# Antibody design against Allisonella dephospho-CoA kinase

Target, Allisonella dephospho-CoA kinase (possibly one domain of it): MFIIGLTGGIGSGKSTIASWFRDWHIPVIDGDKLAREAVNPGSPVLSILADAFGKEILSEEGTLKRRQLGQIVFQDKAKLSRLNQIMHPAIWHLVESRIKACKDAGEKLAVLDMPLLIEAGWQSRVDSVWVVYVSTEVQISRVMKRDGLKRSQVMAIMQNQIPVEEKLSYADVIINNEGSEENTRRQVLQELSKISEFTWQK

Starting antibody Fv: VH: EVQLVESGGGLIQPGGSLRLSCAASGFDFSNYFMSWVRQAPGKGLEWVSVILTYGITFYADSVKGRFTISRDNSKNTLYLQMSSLRAEDTAVYYCARTERRIPAYWGQGTMVTVSS VL: DIQMTQSPFTLSASVGDRVTITCRASQSIGKKLNWYQQKPGKAPKLLIYAASNLQSGVPSRFSGSESGTDFTLTISSLQPEDFATYYCQQYVTPLWTFGQGTKVEIK

Predicted structure:
């Protein structure tokens, strides 16, 4: 099975492209959804987190107090690194499970929708890295309009991501989303046709 | 048919400058990453530089600050501006069409000799 | 930087022999490895991309495989035209690195 890693900076319009894959009945593995599932009630990850950060991060009902955990790691780079060391393997385990389910269902292609694919170092784990590209100024403008945020707030969010131009250096495919939706869709379809040809020839 | 033809090589003294050109044909040039790869006489291959479809460039540490990769999509031409040349820059320089990070098609190369 | 270590540096074989060349990456690169053939006085030619995919026009006697960070190029039955130097190359990062090369000499 061929795996596309779909990534892009905030405000790039990656979610629109993910929705087209779903409309075309191509499986989409939602990385953000799996990150939340990794810490659902009853998850074995919760006890590991409690051991690392203290039992107070769990409610009496055994749910994760996300706000409190965020406060613990916000001011401490070593603790944030520790959190990622626990979380990344857990999320990847869920991704692998979804990949296996797609393979077992006979799927020829799947999309891993992961905004932080490159930041997590997972670019070598997919067959093709697709970066949805818009310029930094377009990112800022779109997020300010969409979310009602100040420029400084958007830039703070962007500080936690690899700059989009740097992401391009990891791209096997660049999808430019600065123009019309029709032009973006044409680019996606053109690149998909190359994969379909490769898969059929095998 | 994909064709890549390098030119502009020659003999130059240390500290000198040269501009290499690569004429491309048989494909939609603007849609591909383009690369320079070099090979010193009797040695292996060494990556030099890549230019992406939106003009973003990357360089090997050995050439940073001395070499500039560029492209003219209207002329289907890739360039390598070399300055502050050293004896260790002596090599055959290959132009390569990069199939989204895979240098799949190569030109014949042009020889650059840096000698007193 | 990701280091690519090839072995052997030189190999002598007869026509019809099965030839195996190995390449080891200093860290995980997934399947993002290419194999090239270079004949004397010629440009490199892509043989195998993404570890195991045969490039169009390349004879089926060439194949590639991987296990972890170890990659293998195999020529199932060596032909006279296969006298060349072979290079591996990783493409995980923007800083591509090549192996040192393996020269195949025909006895």
């Amino acid at each position: 099975m061929f795996i596309i890693g779909l990534t892009g900076g905030i405000g790039s319009g990656k979610s629109t492209i993910a929705s087209w894959f779903r409309d075309w009945h191509i499986p989409v593995i939602d990385g953000d959804k799996l990150a939340r599932e990794a810490v659902n009630p009853g998850s074995p990850v919760l006890s590991i987190l409690a051991d690392a950060f203290g039992k107070e991060i769990l409610s009496e009902e055994g749910t994760l107090k996300r706000r409190q955990l965020g406060q613990i790691v916000f001011q401490d780079k070593a603790k944030l690194s520790r959190l990622n060391q626990i979380m990344h393997p857990a999320i990847w385990h869920l991704v692998e499970s979804r990949i296996k389910a797609c393979k077992d269902a006979g799927e020829k292609l799947a999309v891993l929708d992961m905004p932080l694919l490159i930041e997590a170092g997972w670019q070598s784990r997919v067959d093709s890295v697709w970066v949805v590209y818009v310029s930094t100024e377009v990112q800022i403008s779109r997020v300010m309009k969409r979310d009602g945020l100040k420029r400084s707030q958007v830039m703070a969010i962007m500080q936690n991501q690899i700059p989009v131009e740097e992401k391009l250096s990891y791209a096997d495919v660049i999808i430019n989303n600065e123009g019309s939706e029709e032009n973006t869709r044409r680019q996606v379809l053109q690149e998909l046709s190359k994969i379909s040809e490769f898969t059929w020839q095998k | 048919e994909v064709q890549l033809v390098e030119s502009g090589g020659g003999l130059i003294q240390p500290g000198g400058s040269l501009r290499l050109s690569c004429a491309a044909s048989g494909f939609d040039f603007s849609n591909y990453f383009m690369s320079w790869v070099r090979q010193a006489p009797g040695k292996g291959l060494e990556w030099v530089s890549v230019i992406l479809t939106y003009g973003i460039t990357f360089y090997a540490d050995s050439v940073k600050g001395r070499f500039t990769i560029s492209r003219d999509n209207s002329k289907n031409t890739l360039y390598l501006q070399m300055s502050s040349l050293r004896a260790e820059d002596t090599a055959v320089y290959y132009c390569a069409r990069t199939e989204r990070r895979i240098p799949a098609y190569w030109g014949q190369g042009t020889m650059v000799t840096v000698s007193s | 930087d990701i280091q690519m270590t090839q072995s052997p540096f030189t190999l002598s074989a007869s026509v019809g022999d099965r030839v195996t060349i190995t390449c080891r990456a200093s860290q995980s690169i997934g399947k993002k490895l290419n194999w090239y053939q270079q004949k004397p006085g010629k440009a490199p030619k892509l043989l195998i991309y993404a570890a195991s995919n045969l490039q169009s026009g390349v004879p089926s006697r060439f194949s590639g495989s991987e296990s972890g960070t170890d990659f293998t190029l195999t020529i199932s039955s060596l032909q006279p035209e296969d006298f060349a130097t072979y290079y591996c190359q990783q493409y995980v990062t923007p800083l591509w690195t090549f192996g040192q090369g393996t020269k195949v000499e025909i006895k």

Antibody residues are marked HC (heavy chain) or LC (light chain) and numbered sequentially along each chain; unmarked residues are the target's. All structures, and all gains, losses and ties, are estimated by computation rather than measured.

The site centers on helical L168, S169 and Y170, loop residues A171 and D172, and strand residues I174 and N176. Initially, HC F33, L52, Y54 and I56 cover L168 and I174, while HC R100, HC R101 and LC K32 gather around acidic D172. Each step changes the parent, the best design so far.

1. What follows from HC L52I + LC V92L, in CDR-H2 and CDR-L3? The design ranks about level with the parent, which is kept. Isoleucine lies against L168 as leucine did, and the longer LC L92 adds Q123 to its S124 contact. Both positions seem to tolerate these similar hydrophobic side chains.

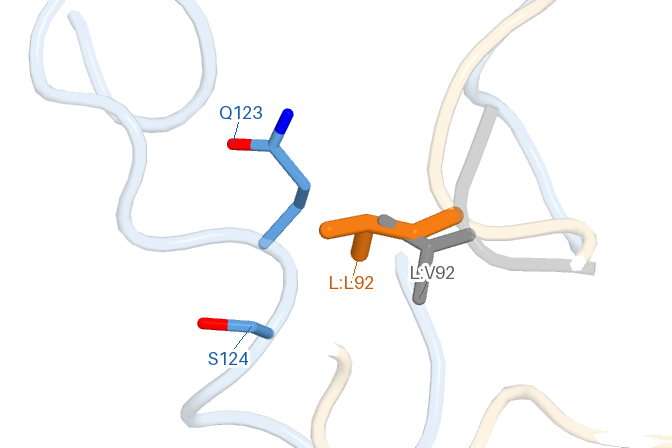
LC V92L beside Q123 and S124, with the old side chain gray, the new one orange and target residues blue. Dashes in these pictures mark polar contacts in a single prediction; a bond that most other predictions lack is treated as absent in the text.

2. How does HC R100T + LC G30A, in CDR-H3 and CDR-L1, fare? Computed binding drops sharply, and both changes are discarded. HC R100 rested against D172, and LC G30 only grazed S124. Losing a positive charge near an acid, or glycine's backbone freedom, could matter, but the variant yields no reliable complex to inspect.

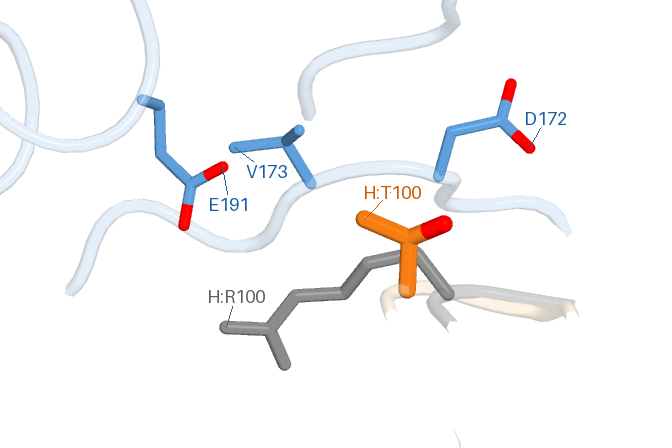
HC R100T with D172, V173 and E191.

3. What about HC R100T + LC Y49W + LC N53T? This variant ranks lower and is set aside. Threonine still touches D172, though without arginine's complementary charge. Neither framework position LC 49 nor CDR-L2 position LC 53 contacts the target consistently, before or after. The lost charge is a plausible cause, but indirect LC effects remain possible.

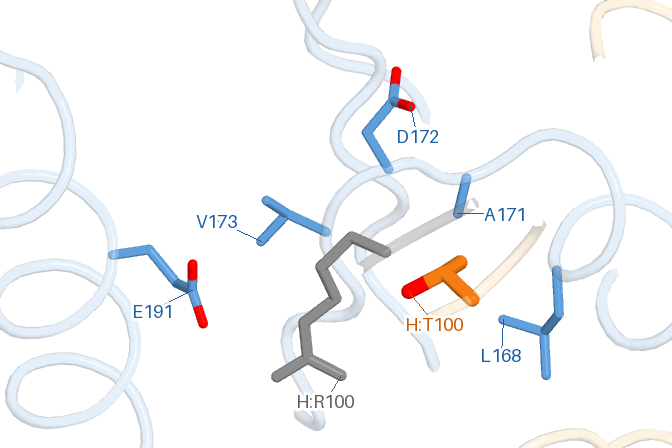
HC R100T with A171, D172 and E191.

4. Where does HC F58Y + HC R100Q + LC N53Q land? It is predicted to bind far worse, so the parent stays. The changes add a hydroxyl to the CDR-H2 ring that met S169, remove the charge beside D172 and lengthen a side chain with no stable contact. Without a dependable model of the complex, their effects cannot be separated.

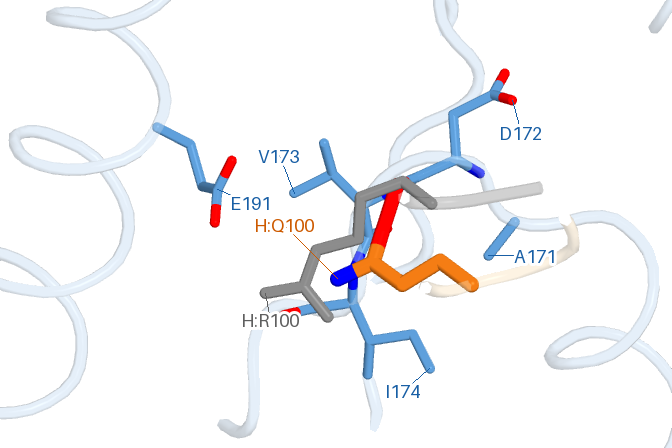
HC R100Q with D172, I174 and E191.

5. What does LC G30T + LC Y49R do? It is expected to reduce affinity greatly and is dropped. The original residues had little or no target contact, and no clear binding arrangement emerges, so contacts do not explain the loss. Both replacements of LC G30 accompany large declines, suggesting that this loop may rely on glycine.

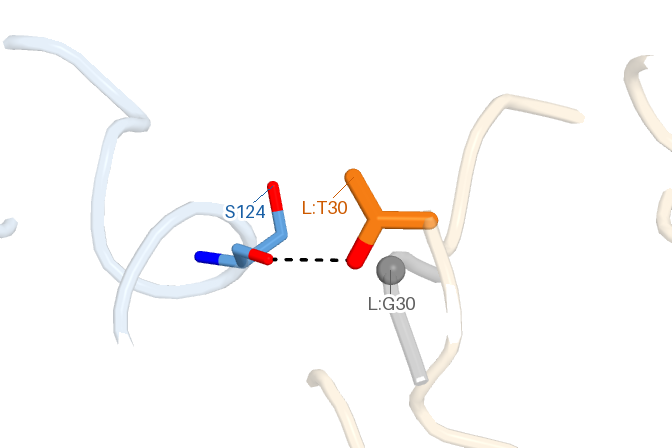
LC G30T near S124.

6. How does HC I56N + LC P94V, in CDR-H2 and CDR-L3, compare? Computed binding goes up, and this becomes the parent. Asparagine keeps the L168 contact and adds a hydrogen bond to E165. Valine gives up proline's Y170 contact but stays against S169 and forms a backbone-to-backbone hydrogen bond with it, plausibly through the amide hydrogen that proline lacks. HC Y54 also gains a hydrogen bond to Q187. Either change could drive the gain.

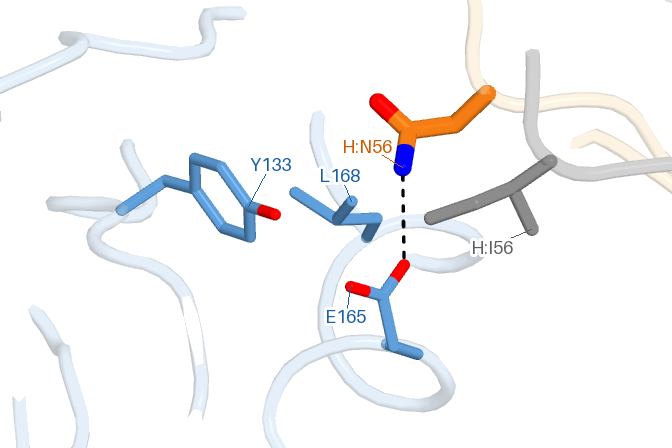
HC I56N with Y133, E165 and L168.

7. What is the effect of HC Y54K + HC R100G? Predicted binding is essentially unchanged, and neither is adopted. Lysine trades tyrosine's I174, N176 and Q187 contacts for Y133. Glycine loses arginine's hydrogen bond to the K194 backbone and only brushes D172. New contacts, HC N31 with Q190 and HC F33 with A171 and D172, may compensate. Arginine at HC 100 is therefore not always required.

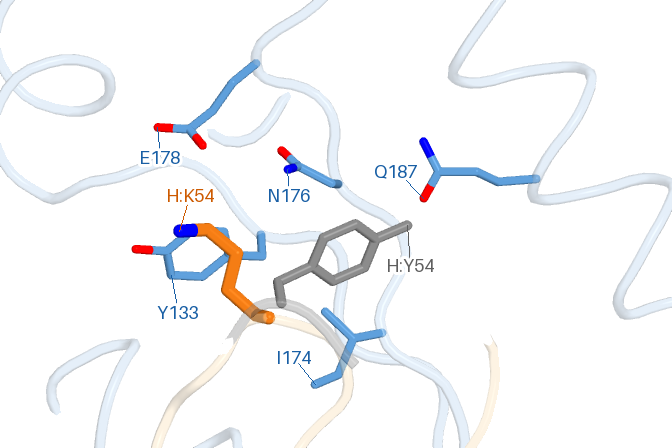
HC Y54K with Y133, I174, N176 and Q187.

8. How does HC F33W + HC T53I + HC N56G turn out? It ranks much lower, leaving the parent in place. In CDR-H1, tryptophan meets I174 as phenylalanine did. HC 53 loses its faint I174 contact, glycine abandons both E165 and L168, and HC L52 slips off I174. Thinner coverage of the hydrophobic patch is a likely cause, though the larger ring may contribute.

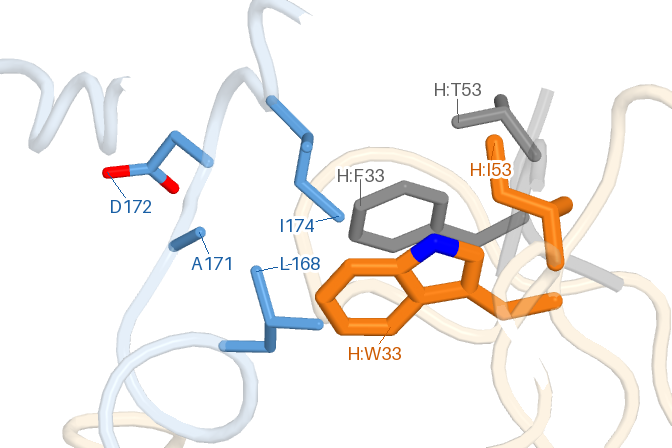
HC F33W + HC T53I with L168, A171, D172 and I174.

9. What comes of HC L52M + LC V92I? Computed binding holds roughly steady, so the parent remains. Methionine covers L168 and I174 just as leucine did. Isoleucine rests against Q123 and S124, whereas valine only skimmed Q123 and Y170. Contacts also appear from HC N31 to K194 and from HC F33 and R101 to D172, without a clear benefit.

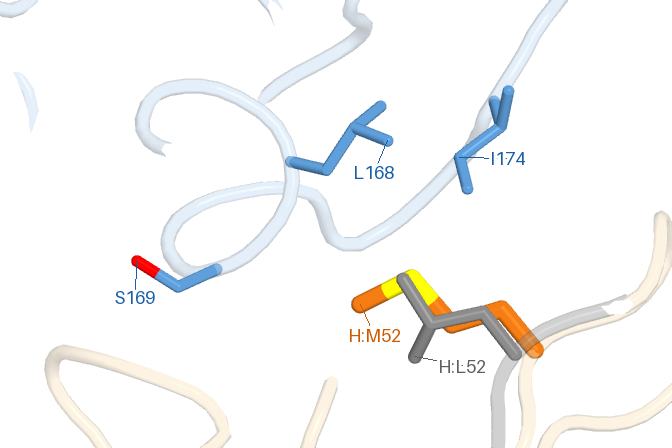
HC L52M with L168, S169 and I174.

10. Which way does HC L52F + HC F58S go? The pair is predicted to bind worse and is not kept. Phenylalanine at HC 52 retains L168 but exchanges I174 for S169. Small, polar serine loses the hold that HC F58 had on L168 and S169. A ring at one position apparently does not replace a ring at the other.

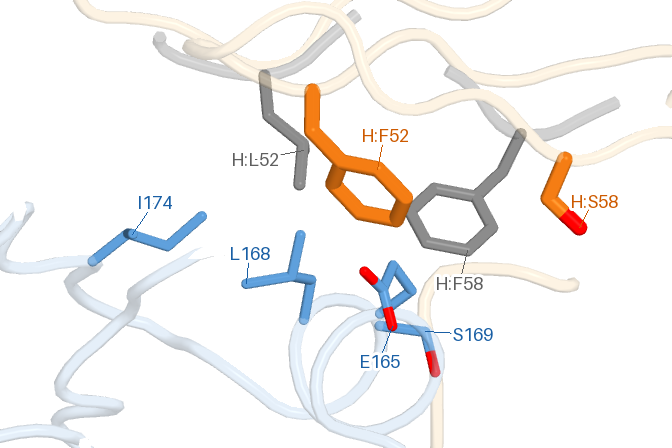
HC L52F + HC F58S with L168, S169 and I174.

11. What happens with HC L52M + HC N56V? This pair is expected to enhance affinity, and both changes carry forward. Valine forfeits the E165 hydrogen bond but covers L168 and I174, while methionine now touches only I174. Methionine and the same added K194 and D172 contacts featured in the neutral step 9. That points to valine's nonpolar fit, alone or together with methionine.

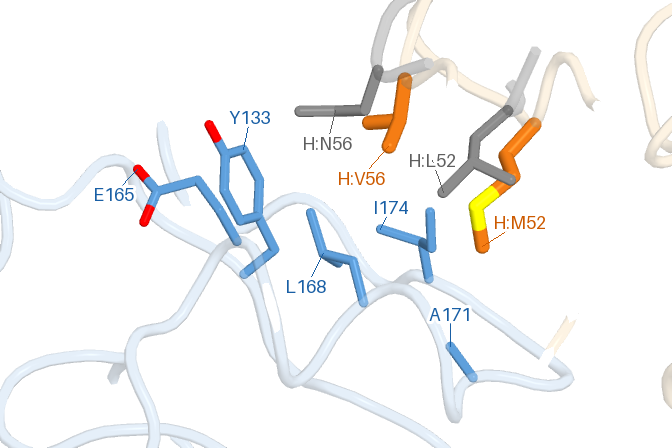
HC L52M + HC N56V with E165, L168 and I174.

12. How does HC M52L + HC F58H + LC K32Y perform? Computed binding falls steeply, and the parent stands. Leucine contacts L168 instead of I174. Histidine only grazes E165 and S169, where phenylalanine lay against L168 and S169. In CDR-L1, tyrosine shifts lysine's hydrogen bond from the V126 backbone to that of Q123 and removes a positive charge. Poorer packing and the lost charge are both plausible causes.

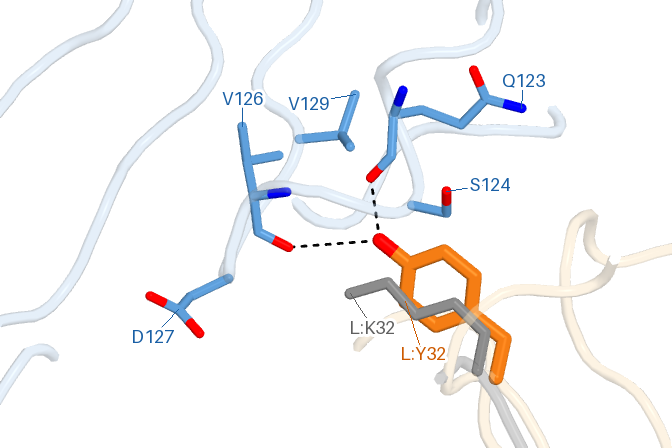
LC K32Y with Q123, S124, V126 and D127.

13. What results from HC V56L + LC V94G? The design ranks far lower and is discarded. The two valines contacted L168, I174 and S169, and the variant has no trustworthy bound structure. Leucine may fit differently from beta-branched valine, while glycine removes a side chain and may loosen the loop that bonds to S169.

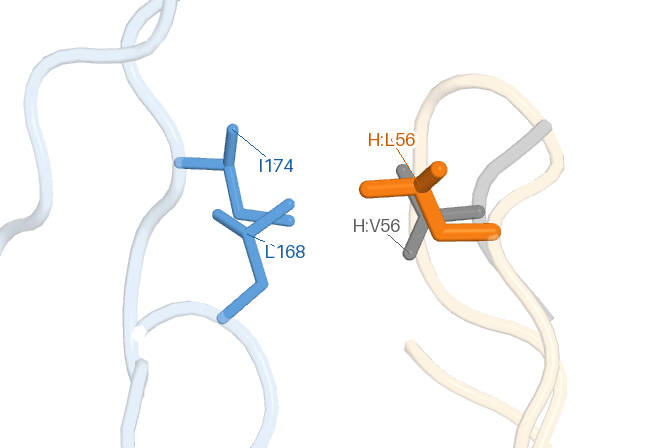
HC V56L with L168 and I174.

14. What does HC T53Y + LC V92I + LC L95R bring? It is predicted to bind better and becomes the parent. In CDR-L3, arginine forms a salt bridge with E166, where leucine only brushed S169. Isoleucine contacts Q123 and S124 in place of valine's Y170, and HC 53 still hardly reaches I174. The antibody shifts, moving HC M52 from I174 to L168 and letting HC Y54 meet Y133 and hydrogen-bond to N176. The salt bridge is an appealing explanation, since LC V92I appeared in a neutral step, but its effect is not isolated.

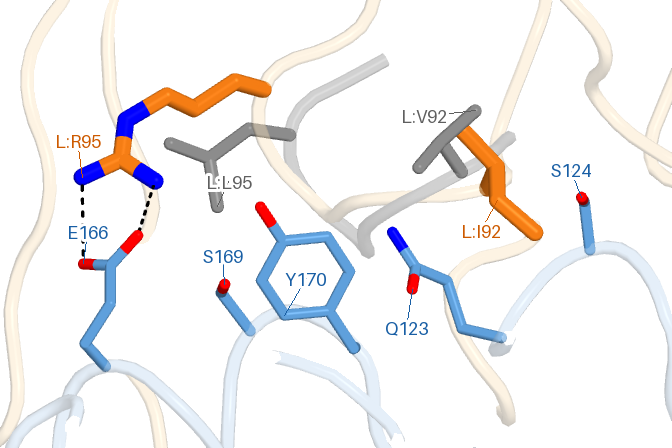
LC V92I + LC L95R with Q123, S124, E166 and Y170.

The best design carries HC L52M + HC T53Y + HC I56V + LC V92I + LC P94V + LC L95R. It ranks far higher than the start, with a confidently modelled interface.

Its sequence: VH: EVQLVESGGGLIQPGGSLRLSCAASGFDFSNYFMSWVRQAPGKGLEWVSVIMYYGVTFYADSVKGRFTISRDNSKNTLYLQMSSLRAEDTAVYYCARTERRIPAYWGQGTMVTVSS VL: DIQMTQSPFTLSASVGDRVTITCRASQSIGKKLNWYQQKPGKAPKLLIYAASNLQSGVPSRFSGSESGTDFTLTISSLQPEDFATYYCQQYITVRWTFGQGTKVEIK

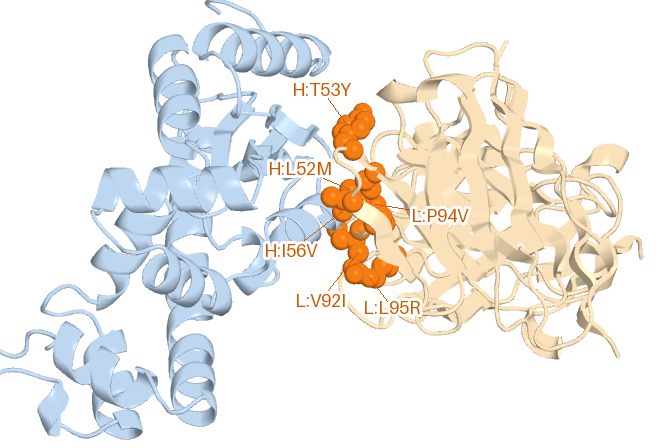
The whole final complex, target pale blue and antibody pale orange, with side chains that differ from the start as orange spheres.

The predictions favor nonpolar cover for L168 and I174, supplied by HC F33, methionine or leucine at HC 52, and valine at HC 56. They also favor HC F58 against E166 and S169, and LC V94 with its backbone bond to S169. HC Y54 serves Y133 and N176, though it may be replaceable, and LC 92 accepts valine, leucine or isoleucine.

Around this center, the modelled interface pairs positive side chains with target acids: HC R101 and LC K32 with D172, LC R95 with E166, and HC R100 with E191, despite the nearby like charge of K194. HC R101 also hydrogen-bonds to the Y170 and A171 backbone.

The predictions argue against replacing HC F58, LC G30 or LC K32, against glycine at HC 56 or LC 94, against leucine at HC 56, and against threonine or glutamine at HC 100. Each was tried only alongside other changes, so these cautions are provisional.